# A nanobody against a bacterial phosphatase-like domain

Our starting design was a nanobody of 124 residues that lay across a helix of its target, with its CDR3 loop running alongside a neighbouring strand. The target was a bacterial protein annotated as a beta-lactamase hydrolase-like protein phosphatase-like domain-containing protein. All structures and binding outcomes here were computed, not measured.

The target sequence: MNIRKLDDNFSATAQIMPDQVKAVAAAGYRSIVCARPDNEEFGQPSFAEVARAAEAEGLQIVHIPVSGGLGEEQIIRFHQAWEEVPKPVLGYCRSGARAGSLYATLNK

The starting nanobody: DVQLVESGGGLVQPGGSLRLSCAASGFTSSINRESWFRQAPGKEREFIGAISTRSGSTYYAVSEKGRFTISRDNSKNTLYLQMNSLRPEDTAVYYCAALETVIISYVYEFQFYWGQGTLVTVSS

Predicted starting complex, target first:
């Protein structure tokens, strides 16, 4: 699992498998944001599968699926979640890029 | 029941200004963000901007370029949209919306509530 730390409050990574969520909790993350729509690739774990693992570790989790470009409705959902979820947050999608793009909207 | 009622729409000349209001009722503590959208004839609904009812932080769509200002009067539970330098392209039905979040078993869920809309026509 290659985690890219953006700052003290947010990091980005590629797809998380359910069996990696225990390590995410052990690394000190308090919340997870999934920017990946379900069924993007064969063999992709569903958001629900990752969320069940997050629940087992006491982590909060948010699904803000982004297909193609980043839409304003995804941005307002992310801004709302950001105000409420405990930090630090680990964001993921296929590569981490969409999750990082959501985070970047906080500086606009 | 969450209810949102827009008002203040009407006919305005190009270059003019207009202030829209959205009176809200039935809000719960889970409704922390309000927003404005618009839908021009034949187009998809377009986001304008949003405001946090908790912090007052605002976020605007890039396309608005500073002509529109969102504000809120918490004592009246009313959201405002100040529109300046209006153009014929701003002709649309304007909607306010409220965003509710709830936690269901560690998962954040989102629900939008919508007003009925108020028509703004920009024409000479």
């Amino acid at each position: 699992m290659n985690i890219r730390k953006l700052d003290d409050n947010f990091s980005a990574t590629a797809q998380i498998m359910p069996d990696q969520v225990k390590a995410v909790a052990a690394a000190g993350y308090r919340s997870i944001v999934c920017a990946r729509p379900d069924n993007e690739e064969f063999g992709q774990p569903s958001f629900a599968e990752v969320a069940r693992a997050a629940e087992a570790e006491g982590l909060q989790i948010v699904h803000i699926p982004v297909s193609g470009g980043l839409g304003e409705e995804q941005i307002i959902r992310f801004h709302q979640a950001w105000e409420e979820v405990p930090k630090p947050v680990l964001g993921y999608c296929r590569s981490g890029a969409r999750a990082g793009s959501l985070y970047a909207t906080l500086n606009k | 029941d969450v209810q949102l009622v827009e008002s203040g729409g009407g006919l305005v000349q190009p270059g003019g200004s207009l202030r829209l209001s959205c009176a809200a009722s039935g809000f719960t503590s889970s409704i922390n963000r309000e927003s404005w959208f618009r839908q021009a004839p034949g187009k998809e609904r377009e986001f304008i901007g949003a405001i946090s009812t908790r912090s007052g932080s605002t976020y605007y769509a890039v396309s608005e370029k500073g002509r529109f200002t969102i504000s809120r009067d918490n004592s009246k539970n009313t959201l405002y949209l100040q529109m300046n330098s209006l153009r014929p392209e701003d002709t649309a039905v304007y909607y306010c919306a409220a965003l509710e979040t709830v936690i269901i078993s560690y998962v954040y869920e989102f629900q939008f509530y919508w007003g009925q809309g108020t028509l703004v026509t920009v024409s000479s």

Numbering ran sequentially along each chain, with no antibody scheme applied. The target helix, from around Glu72 to Glu84, met all three CDRs as well as the nanobody's framework residues Phe37 and Phe47. At one end, polar side chains from CDR1 and CDR2 gathered around target Glu83 and Glu84. Next door, Tyr106 and Tyr108 of CDR3 hydrogen-bonded, backbone to backbone, with Ile61 in the target strand.

## Trial 1: I103L

The first mutation, I103L in CDR3, was predicted to improve binding. Isoleucine had only grazed target Gln60, whereas leucine settled against it. The two are the same size but branch at different carbons, so shape may have mattered. This variant became the running best.

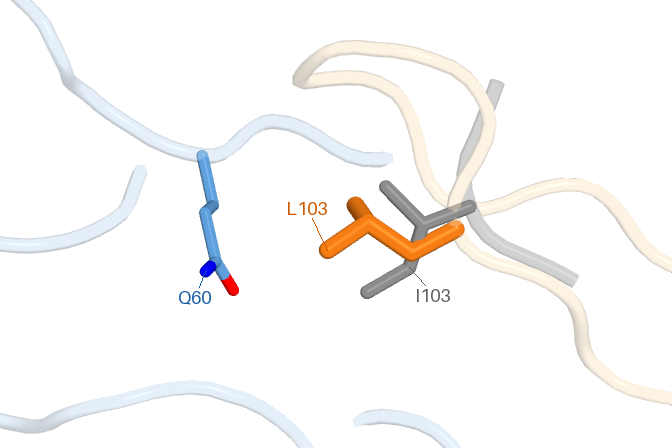
I103L beside target Gln60, with the old side chain in gray, the new one in orange and the target in blue. In every panel, a dashed line is a polar contact in that particular model; the text goes by what most predictions agree on, which may be fewer bonds.

## Trial 2: T101S and Y106L

Together, T101S and Y106L in CDR3 improved predicted binding, and both were carried forward. Ser101 stayed against target Gln80 and added a hydrogen bond to it. Leu106 kept the tyrosine's contacts with target Glu55, Gly58, Leu59 and Gln60, along with its backbone bond to Ile61, so these needed no aromatic ring. Elsewhere, binder Phe110 lost touch with target Ile64. We could not credit either mutation alone.

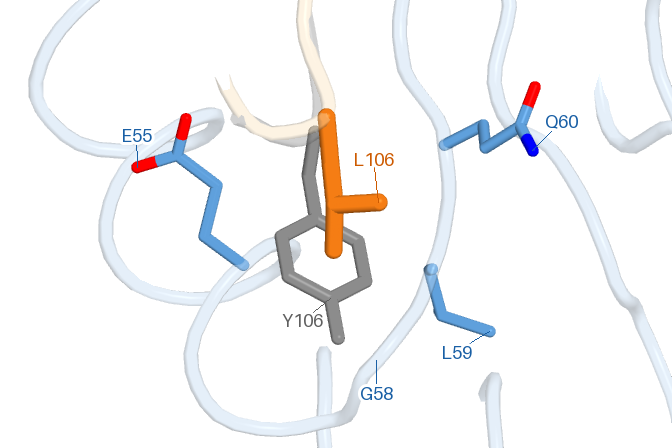
Y106L with target Glu55, Gly58, Leu59 and Gln60.

## Trial 3: Y108P

Y108P was predicted to impair binding severely. The tyrosine had rested on target Gln60, Val62, Glu84 and Val85 while pairing its backbone with Ile61. With proline, the nanobody could not be placed reliably, leaving no new contacts to read. Proline lacks an amide hydrogen and restricts the backbone, so it plausibly disrupted the strand pairing. The running best stood.

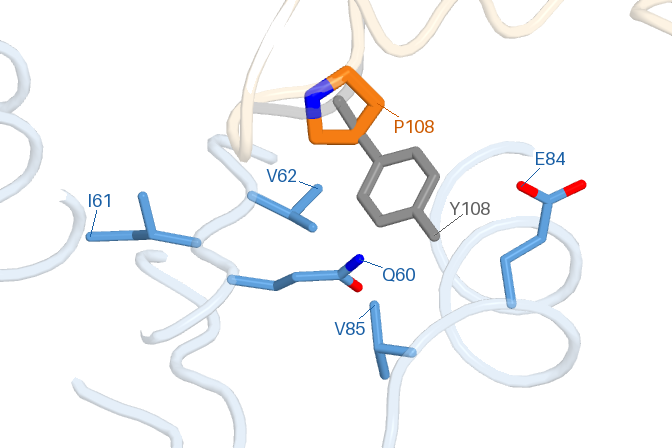
Y108P with target Gln60, Ile61, Val62, Glu84 and Val85.

## Trial 4: L103I

Restoring isoleucine with L103I sharply impaired predicted binding, so leucine stayed. In this background, either residue merely brushed target Gln60, although binder Tyr108 lost its hydrogen bond to that glutamine. The direction agreed with the first trial, but the contacts did not explain so large an effect.

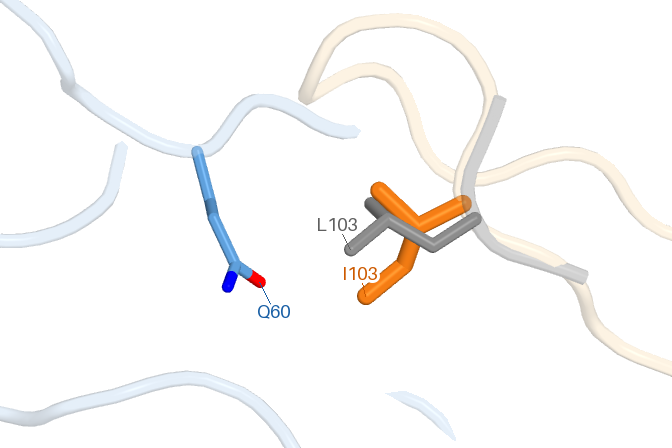
L103I next to target Gln60.

## Trial 5: S30T and E100N

S30T in CDR1 and E100N in CDR3 left predicted binding about the same and were not kept. Both original residues had skimmed target Gln80, and neither replacement held a lasting contact. The salt bridge from binder Arg45 to target Glu73 disappeared, as did the bond from binder Tyr108 to target Gln60. Losing that bond was therefore unlikely to explain the previous trial by itself.

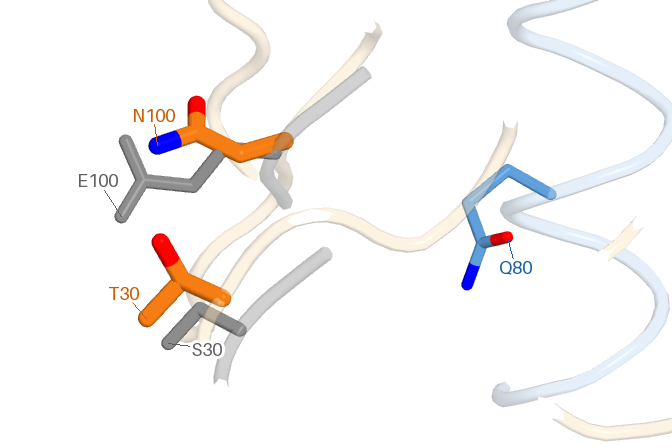
S30T and E100N near target Gln80.

## Trial 6: S57T

With S57T in CDR2, the binding prediction hardly moved. Neither serine nor threonine engaged the target consistently, which probably made the extra methyl group easy to accommodate. Binder Arg33 lost its hydrogen bond to the backbone of target His79 at no evident cost. The running best kept serine.

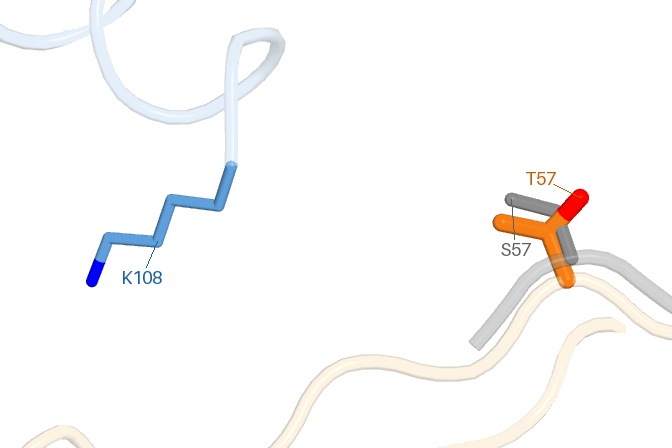
S57T shown with target Lys108.

## Trial 7: S101L

S101L was predicted to make little difference to binding. Leucine gave up serine's hydrogen bond to target Gln80 but spread across Gln80, Ala81 and Glu84. Binder Phe110 regained target Ile64, while binder Arg45 lost its salt bridge to target Glu73. Added packing may have offset the polar losses. Ser101 remained.

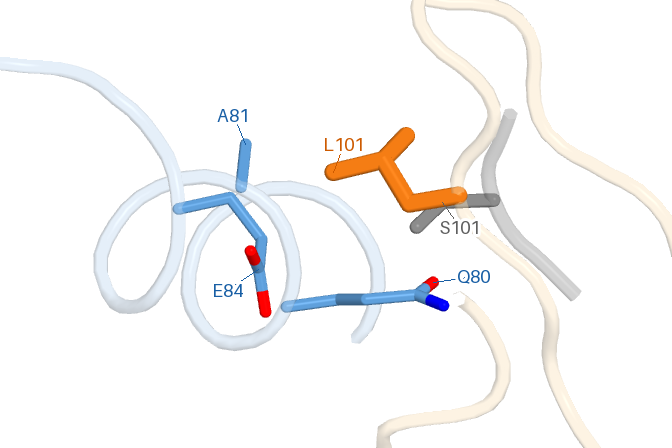
S101L with target Gln80, Ala81 and Glu84.

## Trial 8: T58E

Predicted binding was essentially unchanged by T58E in CDR2, and it was set aside. The threonine's backbone had hydrogen-bonded to target Lys108. You might expect a glutamate to pair with that lysine, but it found no steady partner on the target. A nearby opposite charge did not guarantee a salt bridge.

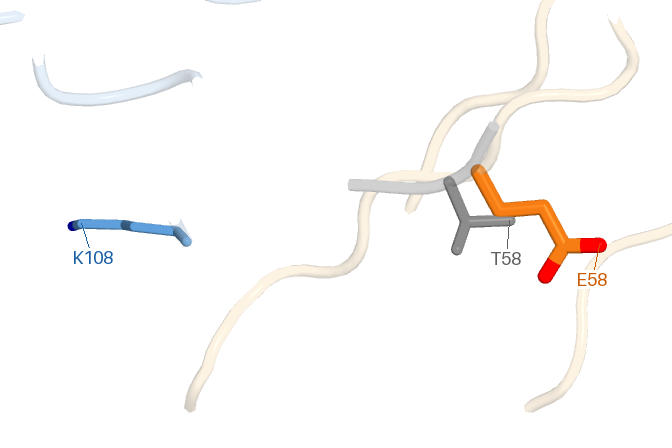
T58E shown with target Lys108.

## Trial 9: A50L

A50L, also in CDR2, was predicted to impair binding greatly. Alanine had made no regular contact, whereas leucine pressed against target Ile76 and His79. Around it, binder Arg33 exchanged packing on target Ile76 for Glu83, binder Tyr59 reached target Thr105, and binder Ser55 lost its hydrogen bond to target Glu83. The added bulk seemed to disturb neighbours that already fitted, and the running best kept alanine.

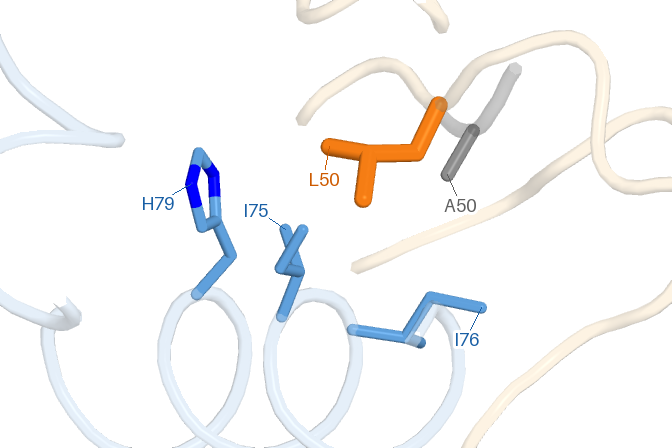
A50L with target Ile75, Ile76 and His79.

## Trial 10: Y108L

Y108L was predicted to improve binding and joined the running best. Leucine surrendered the tyrosine's hydrogen bonds to target Gln60 and the Glu84 backbone, along with its packing on Gln60 and Val85. However, it preserved the backbone pairing with target Ile61, stayed against Val62 and Glu84, and picked up Ala81.

Nearby, binder Leu106 gained a backbone hydrogen bond to target Glu55, and binder Phe110 met target Ile64 again. A smaller hydrophobic side chain may have nestled better between strand and helix while keeping the amide hydrogen that proline lacked.

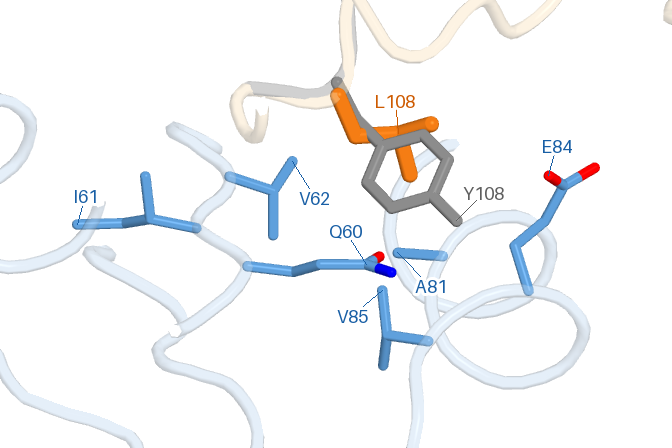
Y108L with target Gln60, Ile61, Val62, Ala81, Glu84 and Val85.

## Trial 11: V107Y

One position earlier, V107Y impaired predicted binding. Valine had rested on target Phe47 and Ile61. Tyrosine kept Ile61, reached Ala51 and hydrogen-bonded to Glu55 on the target, but it left Phe47, and binder Leu106 lost its backbone bond to Glu55. The new contacts apparently did not repay the loss of valine's compact fit, so valine stayed.

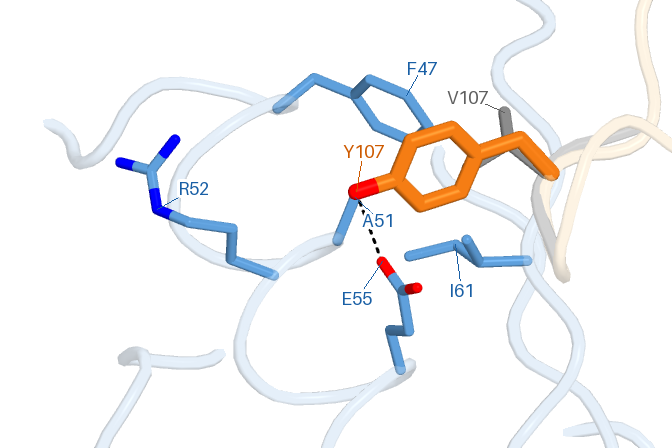
V107Y with target Phe47, Ala51, Arg52, Glu55 and Ile61.

## Trial 12: S101T and L108F

The pair S101T and L108F was predicted to impair binding heavily and was dropped. Binder Ser101, which by now hydrogen-bonded to target Glu84, became a threonine that simply lay against target Gln80. Phe108 retained leucine's contacts and added target Val85, while binder Phe110 lost target Gln80. Both mutations moved back toward the starting chemistry, and either the missing bond or the bulkier ring could have been responsible.

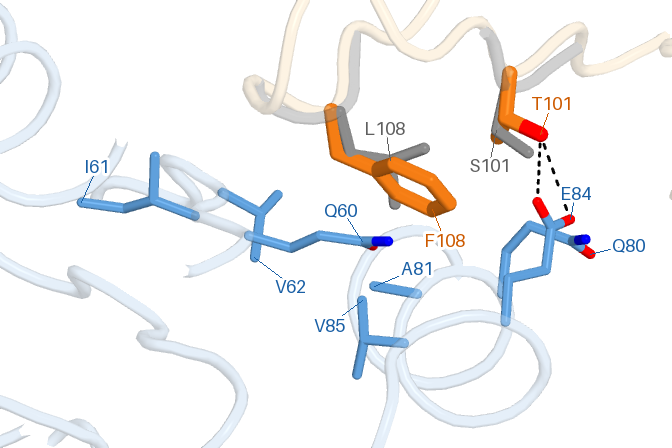
L108F and S101T with target Gln60, Ile61, Val62, Gln80, Ala81, Glu84 and Val85.

## Trial 13: S105N

S105N in CDR3 had no appreciable effect on predicted binding. Serine had hydrogen-bonded to target Glu55, which asparagine scarcely reached, and binder Leu106 also lost its backbone bond to that glutamate. These bonds thus appeared dispensable, hinting that V107Y had suffered more from altered packing. The running best was unchanged.

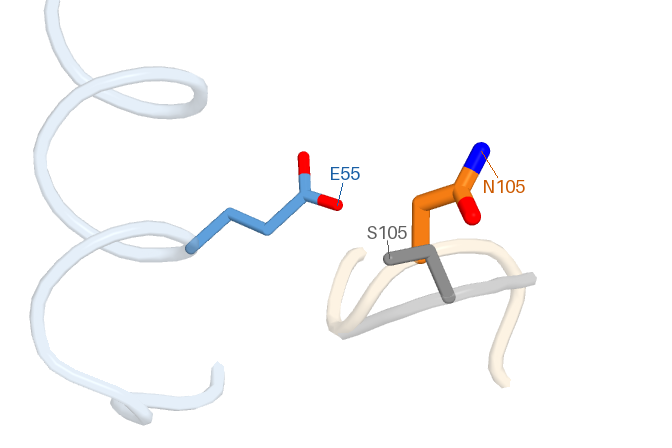
S105N beside target Glu55.

## Trial 14: S52T and S101K

Combining S52T with S101K strongly impaired predicted binding, and neither was kept. In CDR2, Thr52 lost serine's hydrogen bond to target Glu83. Lys101 replaced a hydrogen bond to target Glu84 with a salt bridge, but binder Asn32 and Arg54 lost their own bonds to it. Packing shifted too: binder Leu103 left target Gln60, while binder Val107 and Phe110 gained target Glu55 and Ala81, respectively. Lysine may have displaced the glutamate's existing partners, although its effect could not be separated from the threonine's.

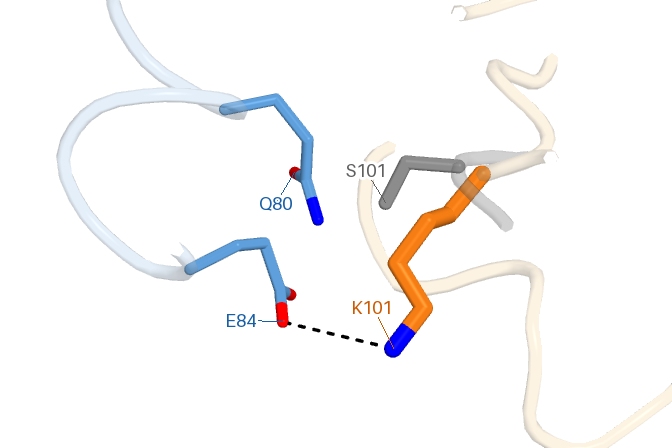
S101K with target Gln80 and Glu84.

## Trial 15: R33L and Y59Q

R33L in CDR1 and Y59Q in CDR2 were together predicted to impair binding severely. Arginine had lain along target Ile76, His79 and Gln80, hydrogen-bonding to His79 and Gln80 and forming a salt bridge with Glu83. Leucine kept only Ile76. At binder position 59, glutamine traded the ring's packing on target Ile75, His79 and Lys108 for a hydrogen bond to His79. Binder Ser52 and Arg54 also lost their links to target Glu83 and Glu84, respectively. The running best stood, with neither mutation singled out.

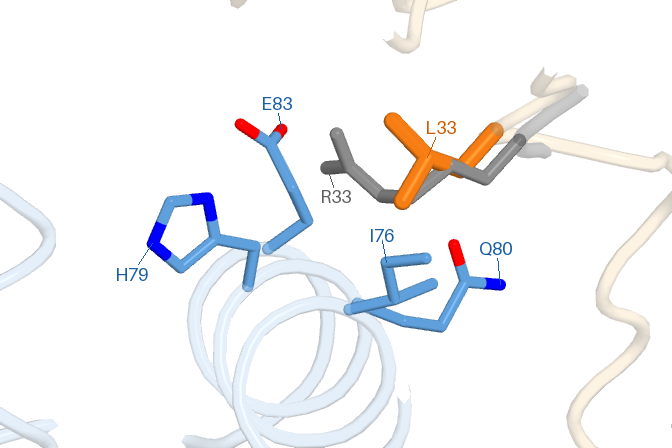
R33L with target Ile76, His79, Gln80 and Glu83.

## Trial 16: R33I

R33I on its own left predicted binding roughly level and was not adopted. Isoleucine lost the salt bridge to target Glu83 but still covered His79 and Gln80, and the backbones of binder residues 30, 32 and 33 hydrogen-bonded to Gln80. Binder Asn32 gained packing on target Glu83, while binder Tyr59 left target His79 and binder Leu106 lost its bond to target Glu55.

So arginine itself appeared replaceable. The previous result might have come from leucine's particular shape, from Y59Q, or from their combination.

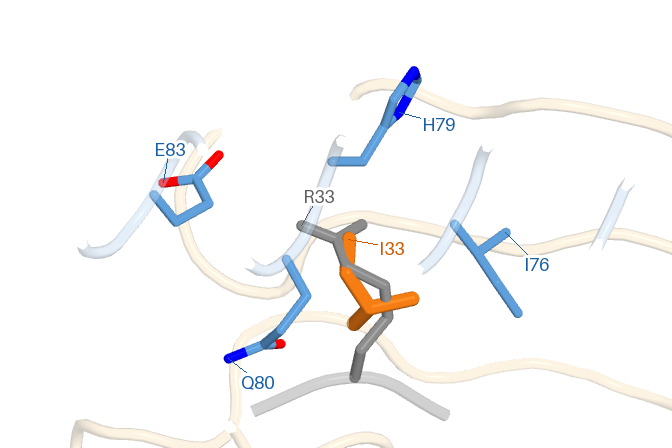
R33I with target Ile76, His79, Gln80 and Glu83.

## Trial 17: I104L and F112D

I104L and F112D, both in CDR3, were predicted to impair binding greatly and were discarded. Ile104 had only brushed target Glu55, whereas Phe112 had leaned on target Ile76 and Arg77. No trustworthy arrangement emerged for the variant. Replacing a hydrophobic ring with a short, charged side chain seemed the likelier cause, but neither mutation was tested alone.

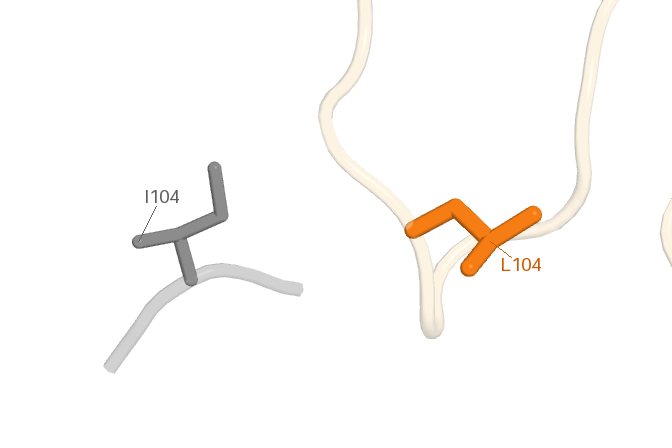
I104L, with the variant laid onto the earlier design's pose and no target residue near enough to draw.

## What the predictions favored

The best design overall came from trial 10 and carried T101S, I103L, Y106L and Y108L. It was predicted to bind far better than the start, with a confidently modelled interface.

Its sequence: DVQLVESGGGLVQPGGSLRLSCAASGFTSSINRESWFRQAPGKEREFIGAISTRSGSTYYAVSEKGRFTISRDNSKNTLYLQMNSLRPEDTAVYYCAALESVLISLVLEFQFYWGQGTLVTVSS

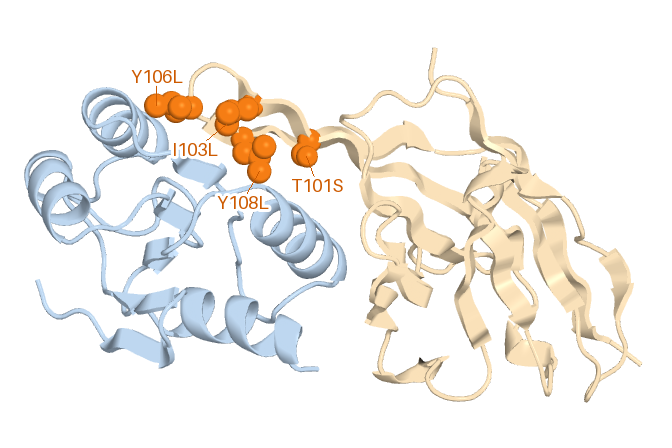
The whole final complex, with the target in pale blue, the binder in pale orange and the side chains that differ from the start as orange spheres.

So what did this target want? Along its strand, the predictions favored CDR3 backbone pairing with target Ile61, supported by moderately sized aliphatic side chains: leucine at binder positions 103 and 108, and valine at 107. Binder Leu106 and Ser101 were favored as a pair.

Along its helix, the best model placed binder Phe37, Phe47, Tyr59, Leu99, Phe110 and Phe112 against the surface, though none was varied alone. Binder position 33 covered target His79 and Gln80 with either arginine or isoleucine. Target Glu83 and Glu84 were met by hydrogen-bond donors and positive charge from binder Asn32, Arg33, Ser52, Arg54, Ser55 and Ser101.

On the binder, the predictions argued against proline at 108, isoleucine at 103, tyrosine at 107 and leucine in place of the small Ala50. They also disfavored the paired mutations that put a ring back at 108, disturbed the partners of the target glutamates, or removed the ring at 59 or 112. Above all, they favored side chains that fitted without unsettling their neighbours, even when a bulkier one reached more of the target.